The target is a DUF488 domain-containing protein: MGVRVVQLGSPRAAGEGTRIGTVRRPPRGVPKERFAADGWYDVWYPNLAPSAETMKQGQGAETEAAWNAFVRKYRGEMKVPENDRTLDVLAALSHHADFSVGCYCDNEARCHRSVLRALLAEKGAVIAPAP

The starting antibody Fv, numbered sequentially along each chain: VH: QVQLVQSGAEVKKPGASVKVSCKASGYTSTSYINNWMRQAPGQGLEWMGWILAMRGKQTYADKFQGRVTFTLDTSISTAYMELSRLRSDDTAVYYCARIEFQNDDVEYWGQGTLVTVSS VL: DVVMTQSPLSLPVTLGQPASISCRSSQSLLYDGDIYKVHWYLQKPGQSPQLLIYLSSNRASGVPDRFSGSGSGTDFTLKISRVEAEDVGVYYCMQSFHSESTFGQGTKLEIK

Here is the predicted structure of the unmutated complex.
């Protein structure tokens, strides 16, 4: 049981469960008919994605300091009650169900899903290991 | 950021094949699609299909199914489009375009490759 | 296939005046929530197409705010609040909702 943190569009892991797309927009240019076959997501939940402004800061971060500024800003956005409580719910559900959250970029260490992993762990989520 | 540079113009005879390259320079990722379009002289844009980089999956427009192949060589950041059994009505400028899902407010287009099919 | 129909096909405009281009799809392009997979491109003379508007109403990076997009269901509009000389070219709408993407016929914008 547990929550996985995945790259959207990657092959599904055995027992991954529901894949939640925690991104601001669907994969532009990919037709709807291809979503299931291509492993994008089952449910779209943009509320846990960075805002457009914050996303641009993270994408442009060329130094550790700039990256840390992005992380602080995104964490602040996740403190608003709706997001904070959603993370509590996901953390609790991770003890009883299989599901995943994710984003598009290649390198987790420079993507908001690394911060989402940390936030869920801080809330007591069961984080499933990488396959 | 990313620039797409396509291979040069080609002149082909009917029945031949052409392979157009599209090299990405600068910062890139594997979370993207490459679209291929063409534009016949004096005509509008026509979508040919796309390739999903992460999984190497292609989708071809029905009109080109069986005649076109999209490939990627990720070691040199280059996409290829090969069109076989060329006809005179395949004369067009061929474009590659790229959408990176992380940076979807930008779309990169190559400069175009003129392919002329004449006997 | 989804047919994208543009109107007008030729659009002469006085410099500094507004311009409006419509695009109608043969099927609904609603993806999820209020997201529509319709995009607008400008092809300036002798150039490759460039993205102007994506997902019906979002300006692409670097596009001036005099460009705006709107619409829902099957009816979509590109507006230019004040046409400048650099806006000359052919405008295309495009749908990426269905498995085979399709472009409109193009609208040639000229300064009269």
């Amino acid at each position: 049981m547990g929550v996985r943190v995945v790259q959207l569009g990657s092959p599904r892991a055995a027992g991954e469960g529901t894949r939640i797309g925690t991104v601001r927009r669907p994969p532009r240019g990919v037709p709807k008919e291809r979503f299931a076959a291509d492993g994008w997501y089952d449910v779209w939940y943009p509320n846990l994605a960075p805002s457009a402004e914050t996303m641009k800061q993270g994408q442009g971060a060329e130094t550790e300091a700039a990256w840390n500024a992005f992380v602080r800003k995104y964490r602040g956005e996740m403190k608003v009650p709706e997001n904070d409580r959603t993370l509590d719910v996901l953390a609790a559900l991770s003890h009883h169900a299989d599901f995943s959250v994710g984003c598009y970029c290649d390198n987790e260490a420079r993507c908001h899903r690394s911060v989402l992993r940390a936030l869920l762990a801080e809330k007591g989520a069961v984080i499933a290991p990488a396959p | 950021q990313v620039q797409l540079v396509q291979s040069g113009a080609e002149v082909k005879k009917p029945g031949a094949s052409v392979k157009v390259s599209c090299k990405a320079s600068g910062y890139t990722s594997t979370s993207y699609i490459n679209n291929w379009m063409r534009q016949a002289p004096g005509q509008g844009l026509e979508w040919m299909g796309w390739i999903l980089a992460m999984r190497g999956k292609q989708t071809y427009a029905d009109k080109f199914q069986g005649r076109v192949t999209f490939t990627l060589d990720t070691s040199i950041s280059t996409a290829y489009m090969e069109l076989s059994r060329l006809r005179s009505d395949d004369t067009a400028v061929y474009y590659c375009a790229r959408i990176e899902f992380q940076n979807d407010d930008v779309e990169y287009w190559g400069q175009g490759t003129l392919v002329t099919v004449s006997s | 296939d989804v047919v994208m129909t543009q109107s007008p096909l030729s659009l002469p405009v006085t410099l500094g005046q507004p311009a409006s281009i419509s695009c109608r799809s043969s099927q609904s392009l609603l993806y999820d929530g209020d997201i529509y997979k319709v995009h607008w491109y400008l092809q300036k003379p002798g150039q490759s197409p460039q993205l102007l508007i994506y997902l019906s109403s979002n300006r692409a990076s670097g596009v001036p705010d005099r460009f705006s997009g709107s619409g829902s269901g099957t009816d979509f509009t590109l507006k230019i609040s004040r046409v400048e000389a650099e806006d000359v070219g052919v405008y295309y709408c495009m749908q990426s909702f269905h498995s085979e993407s399709t472009f409109g016929q193009g609208t040639k914008l000229e300064i009269k």

All structures and binding effects here are computed rather than measured, so they may be mistaken.

The first mutant has D to Y at heavy position 105 and V to L at heavy position 106, which are expected to weaken the complex greatly. In the parent, heavy D105 forms a salt bridge with target K56, while heavy V106 grazes target R28. The mutant cannot be placed reliably, so its contacts are unknown, but trading an acid for a bulky ring plausibly suits this basic patch poorly.

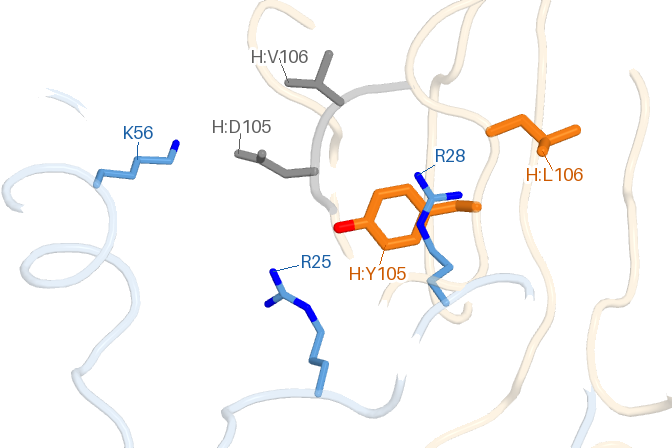
Heavy D105 to Y and V106 to L, overlaid on the parent's pose, with old side chains gray, new ones orange and target R25, R28 and K56 blue. The close-ups each come from a single predicted structure, whose polar contacts are dashed; the discussion ignores those that don't recur across predictions.

Should the binder carry S to R at heavy position 29 and H to P at light position 98, its predicted affinity will fall. Both positions stay marginal, but the backbones of light F97 and S99 lose their hydrogen bonds to target K32 and E33. Proline may distort that loop, though the arginine could share the blame.

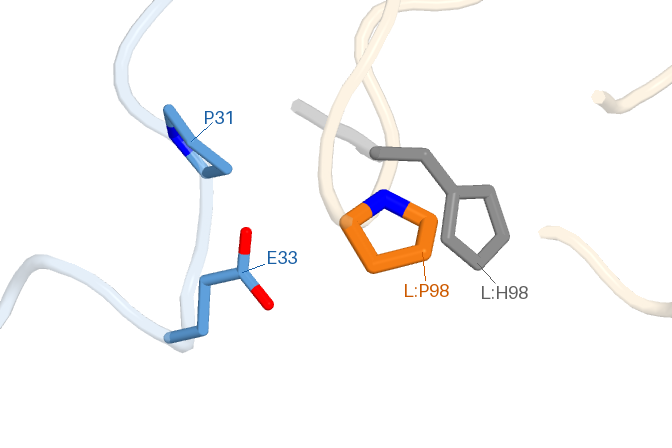
Light H98 to P, near target P31 and E33.

With F to Y at light position 97 and H to V at light position 98, the modelled binder may well bind much as before. The tyrosine keeps the packing and backbone hydrogen bond with target K32, and valine, like histidine, only brushes target P31 and E33. The parent stays.

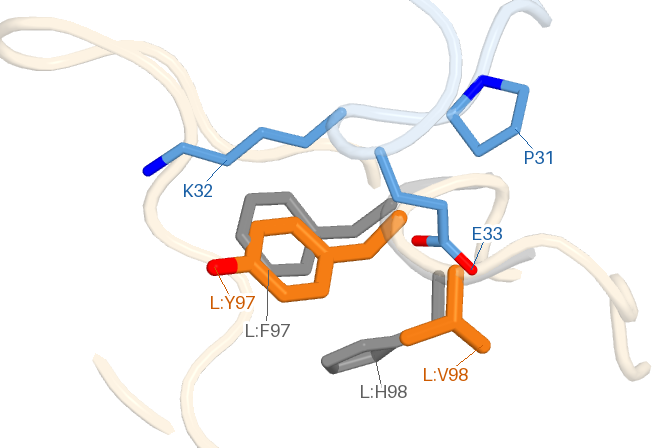
Light F97 to Y and H98 to V, beside target P31, K32 and E33.

Combining D to N at heavy position 104, L to R at light position 55 and F to Y at light position 97 is expected to weaken the complex. Heavy N104 keeps its backbone bond to target R28 but loses the salt bridge to target R25, while light R55 puts a positive charge beside that same R25. Light Y97 again preserves its contacts, so charge mismatch is the likely problem.

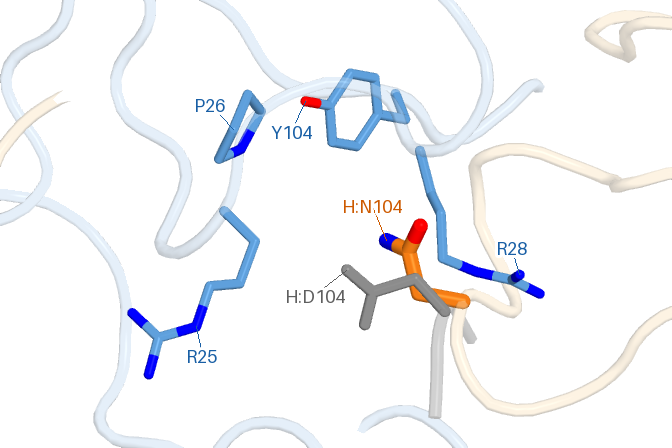
Heavy D104 to N, with target R25 and R28.

Should the binder carry T to R at heavy position 30 and H to W at light position 39, its computed affinity will drop. Heavy R30 holds target D106 through its backbone but lacks threonine's side-chain hydrogen bond. Light W39 still lies against target R28, yet light L55 and F97 let go of target R25 and K32, perhaps because the larger ring shifts the fit.

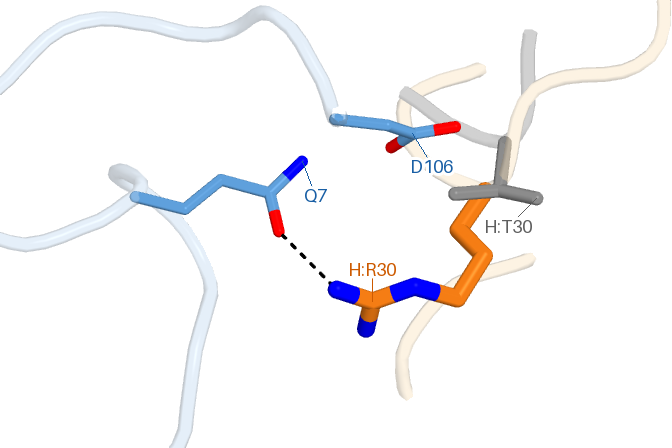
Heavy T30 to R, near target Q7 and D106.

With D to W at light position 32 and H to K at light position 98, the binder is predicted to bind about as avidly as before. Light W32 spreads from target W44 onto F35 and Y41, and light K98 gains a salt bridge with target E33. Light Y31 loses its hydrogen bond to target Y41, which may offset those gains. Neither mutation is kept.

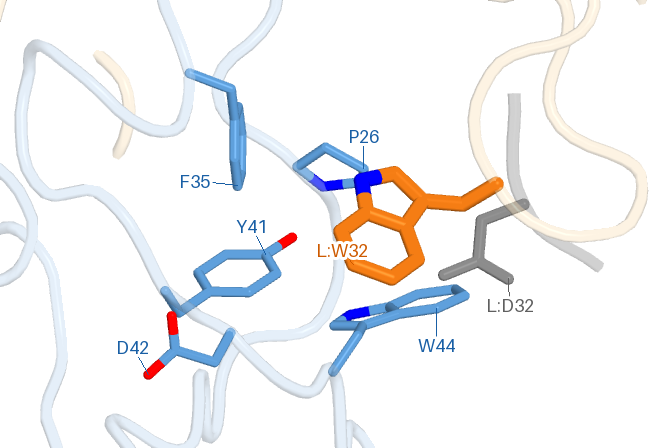
Light D32 to W, among target F35, Y41 and W44.

Changing S to N at heavy position 31 and M to L at heavy position 54 is expected to strengthen the complex. Serine bonds to the backbone of target Y104, whereas the longer asparagine also reaches the backbone of target L8. Leucine covers target Q7, G9 and S10 as methionine does, and heavy Q102 gains a bond to the backbone of target D106. The amide's reach is a plausible explanation, although the mutations are not tested separately. This mutant becomes the parent.

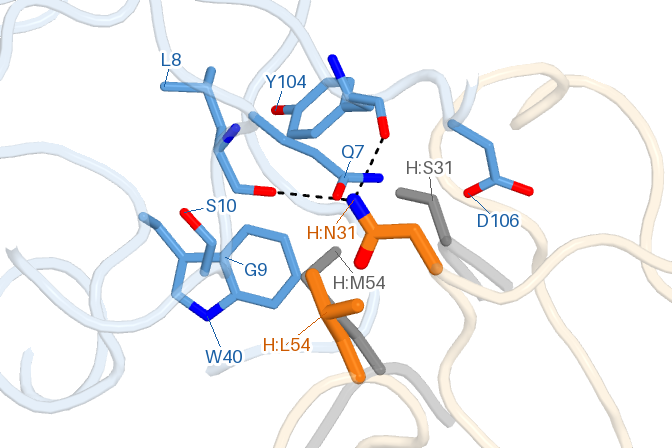
Heavy S31 to N and M54 to L, with target Q7, L8, G9, S10 and Y104.

Should the binder carry F to P at heavy position 101 and I to V at light position 35, its predicted affinity will hold roughly steady. Proline retains target W40 and Y104 but gives up P27 and V30, and valine keeps target W44 but not P26. Heavy I33 now meets target V30 and W40, possibly compensating for the missing ring. The parent is unchanged.

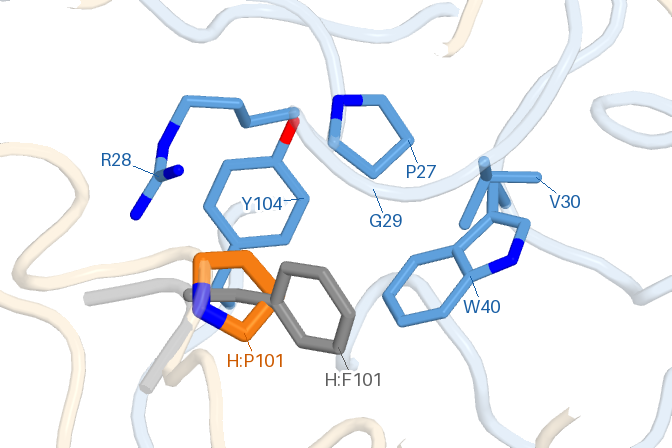
Heavy F101 to P, amid target P27, V30, W40 and Y104.

With Q to P at heavy position 102 and S to T at light position 96, the modelled binder may well bind just as before. Proline exchanges hydrogen bonds to target Q59 and D106 for packing against target Y104, while staying on C105, perhaps an even trade. Threonine rests on target G29 as serine does. Neither is carried forward.

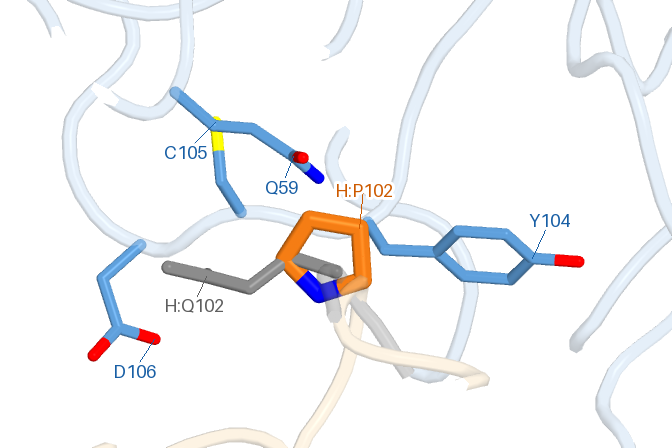
Heavy Q102 to P, with target Q59, Y104, C105 and D106.

Changing N to P at heavy position 31 and Y to M at light position 54 is expected to weaken the complex. Proline leans on target W40 and Y104 but has no side-chain amide to bond with the target's backbone. At the framework position, light M54 keeps target R28 but loses R25. Either loss could matter.

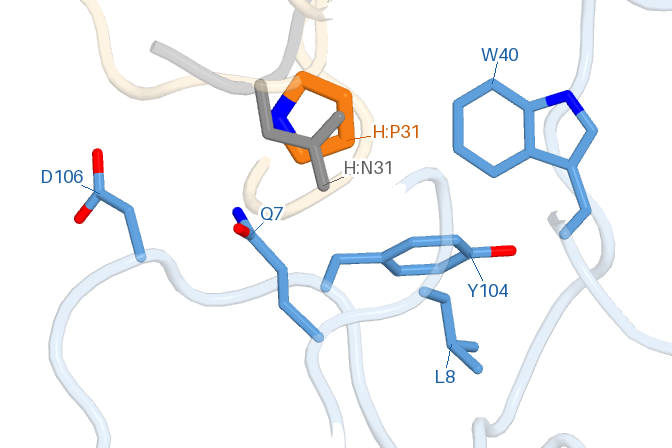
Heavy N31 to P, near target L8, W40 and Y104.

Should the heavy chain carry I to W at position 99, N to H at position 103 and E to Y at position 107, predicted affinity will fall. Tryptophan stays against target R28, but histidine drops the hydrogen bond to target Q59, and tyrosine gives up the salt bridge to target R28 without finding a stable partner. These polar losses probably contribute, and crowding by tryptophan may too, since light H39 leaves target R28.

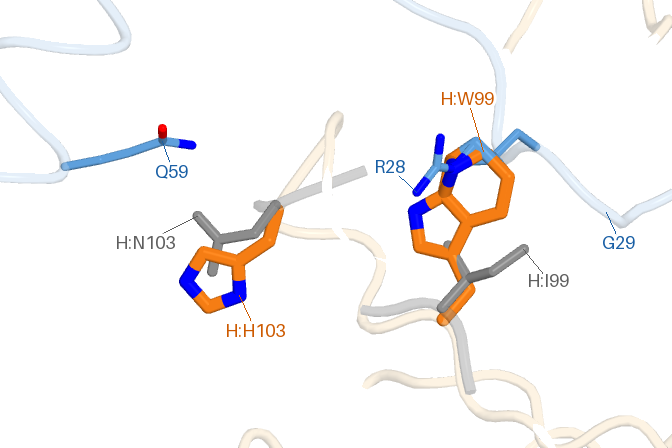
Heavy I99 to W and N103 to H, with target R28, G29 and Q59.

With N to F at heavy position 31 and I to L at heavy position 99, the binder is predicted to bind far less avidly. Phenylalanine touches target Q7, L8, G9 and W40 but forfeits the bonds to the backbone of target L8 and Y104. Leucine still meets target R28, so the likelier culprit is a large nonpolar ring pressed against polar backbone groups.

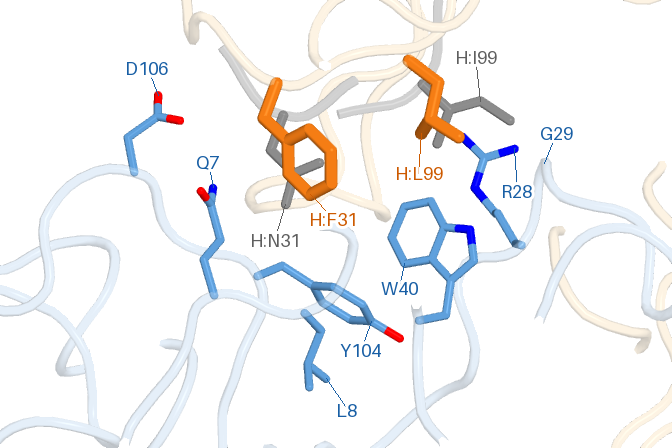
Heavy N31 to F and I99 to L, with target L8, R28, W40 and Y104.

Together, N to S at heavy position 31, K to F at light position 37 and H to Y at light position 98 are expected to strengthen the complex. Light F37 replaces lysine's bonds to the backbone of target P27 and V30 with packing against target P26 and F35. Light Y98 only skims target P31, though light S99 gains a hydrogen bond to target E33. Heavy S31 loses asparagine's bonds, so the new hydrophobic packing may outweigh a cost there. All three mutations enter the parent.

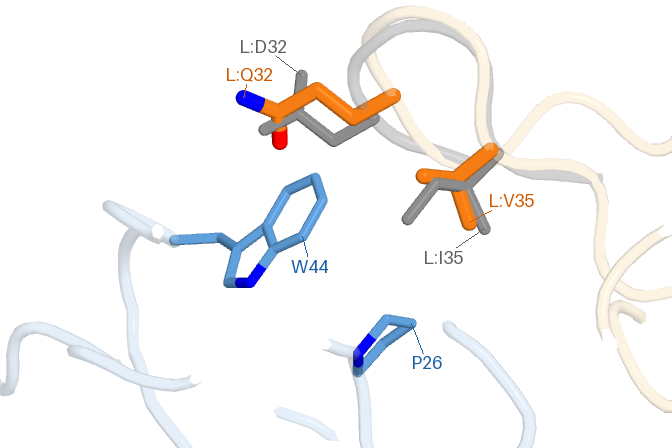
Light D32 to Q and I35 to V, near target P26 and W44.

A correction to the order: the mutant with D to Q at light position 32 and I to V at light position 35 comes just before that triple mutant, so its parent still has heavy N31, light K37 and light H98. Should that parent carry this pair, its predicted affinity will hold about steady. Both residues still touch target W44, and valine here also keeps target P26, suggesting that neither the acid nor the extra methyl group is essential. The pair is not kept, and the triple mutant is the parent for what follows.

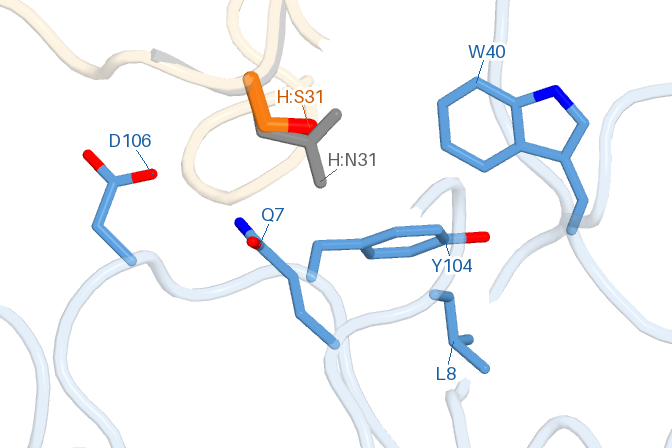
Heavy N31 to S in the triple mutant, near target L8, W40 and Y104.

With S to N at heavy position 31 and L to Y at light position 55, the modelled binder may well bind more avidly. Asparagine restores the bonds to the backbone of target L8 and Y104. Where leucine contacts only target R25, tyrosine lies against R25 and R28 and hydrogen bonds to the backbone of target P26 and R28. Both mutations plausibly help, and both are kept.

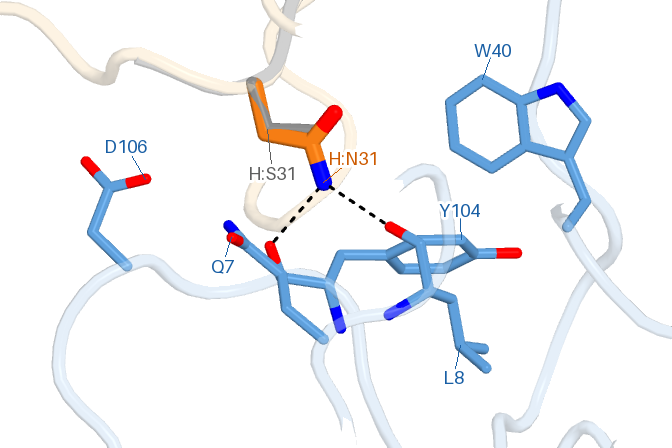
Heavy S31 to N, near target L8, W40 and Y104.

Changing D to I at light position 32 and Y to S at light position 98 is expected to leave the complex about as strong. Isoleucine takes over the contact with target W44, and serine remains at the fringe of target P31. Light F97 loses its backbone bond to target K32 without evident cost, so that bond alone probably does not explain the earlier light P98 result. The parent stays.

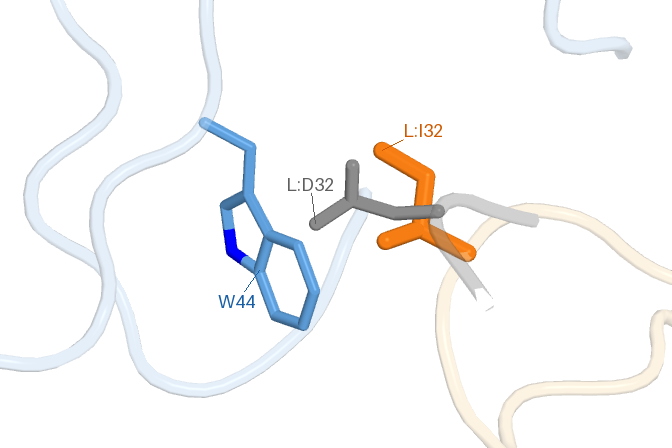
Light D32 to I, beside target W44.

The best design carries heavy N31 and L54 with light F37, Y55 and Y98, and is predicted to bind far better than the start: VH: QVQLVQSGAEVKKPGASVKVSCKASGYTSTNYINNWMRQAPGQGLEWMGWILALRGKQTYADKFQGRVTFTLDTSISTAYMELSRLRSDDTAVYYCARIEFQNDDVEYWGQGTLVTVSS VL: DVVMTQSPLSLPVTLGQPASISCRSSQSLLYDGDIYFVHWYLQKPGQSPQLLIYYSSNRASGVPDRFSGSGSGTDFTLKISRVEAEDVGVYYCMQSFYSESTFGQGTKLEIK

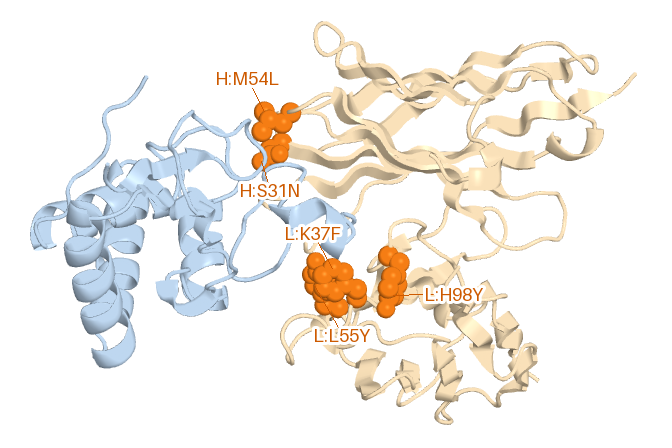
The final complex, with the target pale blue, the binder pale orange and side chains that differ from the start as orange spheres.

The predictions favor meeting target R25 and R28 with acids at heavy 104 and 107 and tyrosines at light 54 and 55. They favor small polar side chains at heavy 30 and 31, with threonine for target D106 and asparagine for the backbone of target L8 and Y104. Hydrophobic residues suit light 37, against target P26 and F35, and heavy 54, along target Q7 to S10. Light 32 and 98 tolerate varied side chains.

They argue against removing acids from heavy 104, 105 or 107, adding positive charge beside target R25, or placing proline or a bulky ring at heavy 31. Proline at light 98 and tryptophan beside target R28 also look risky. Because every mutant combines changes, these preferences for single positions remain inferences.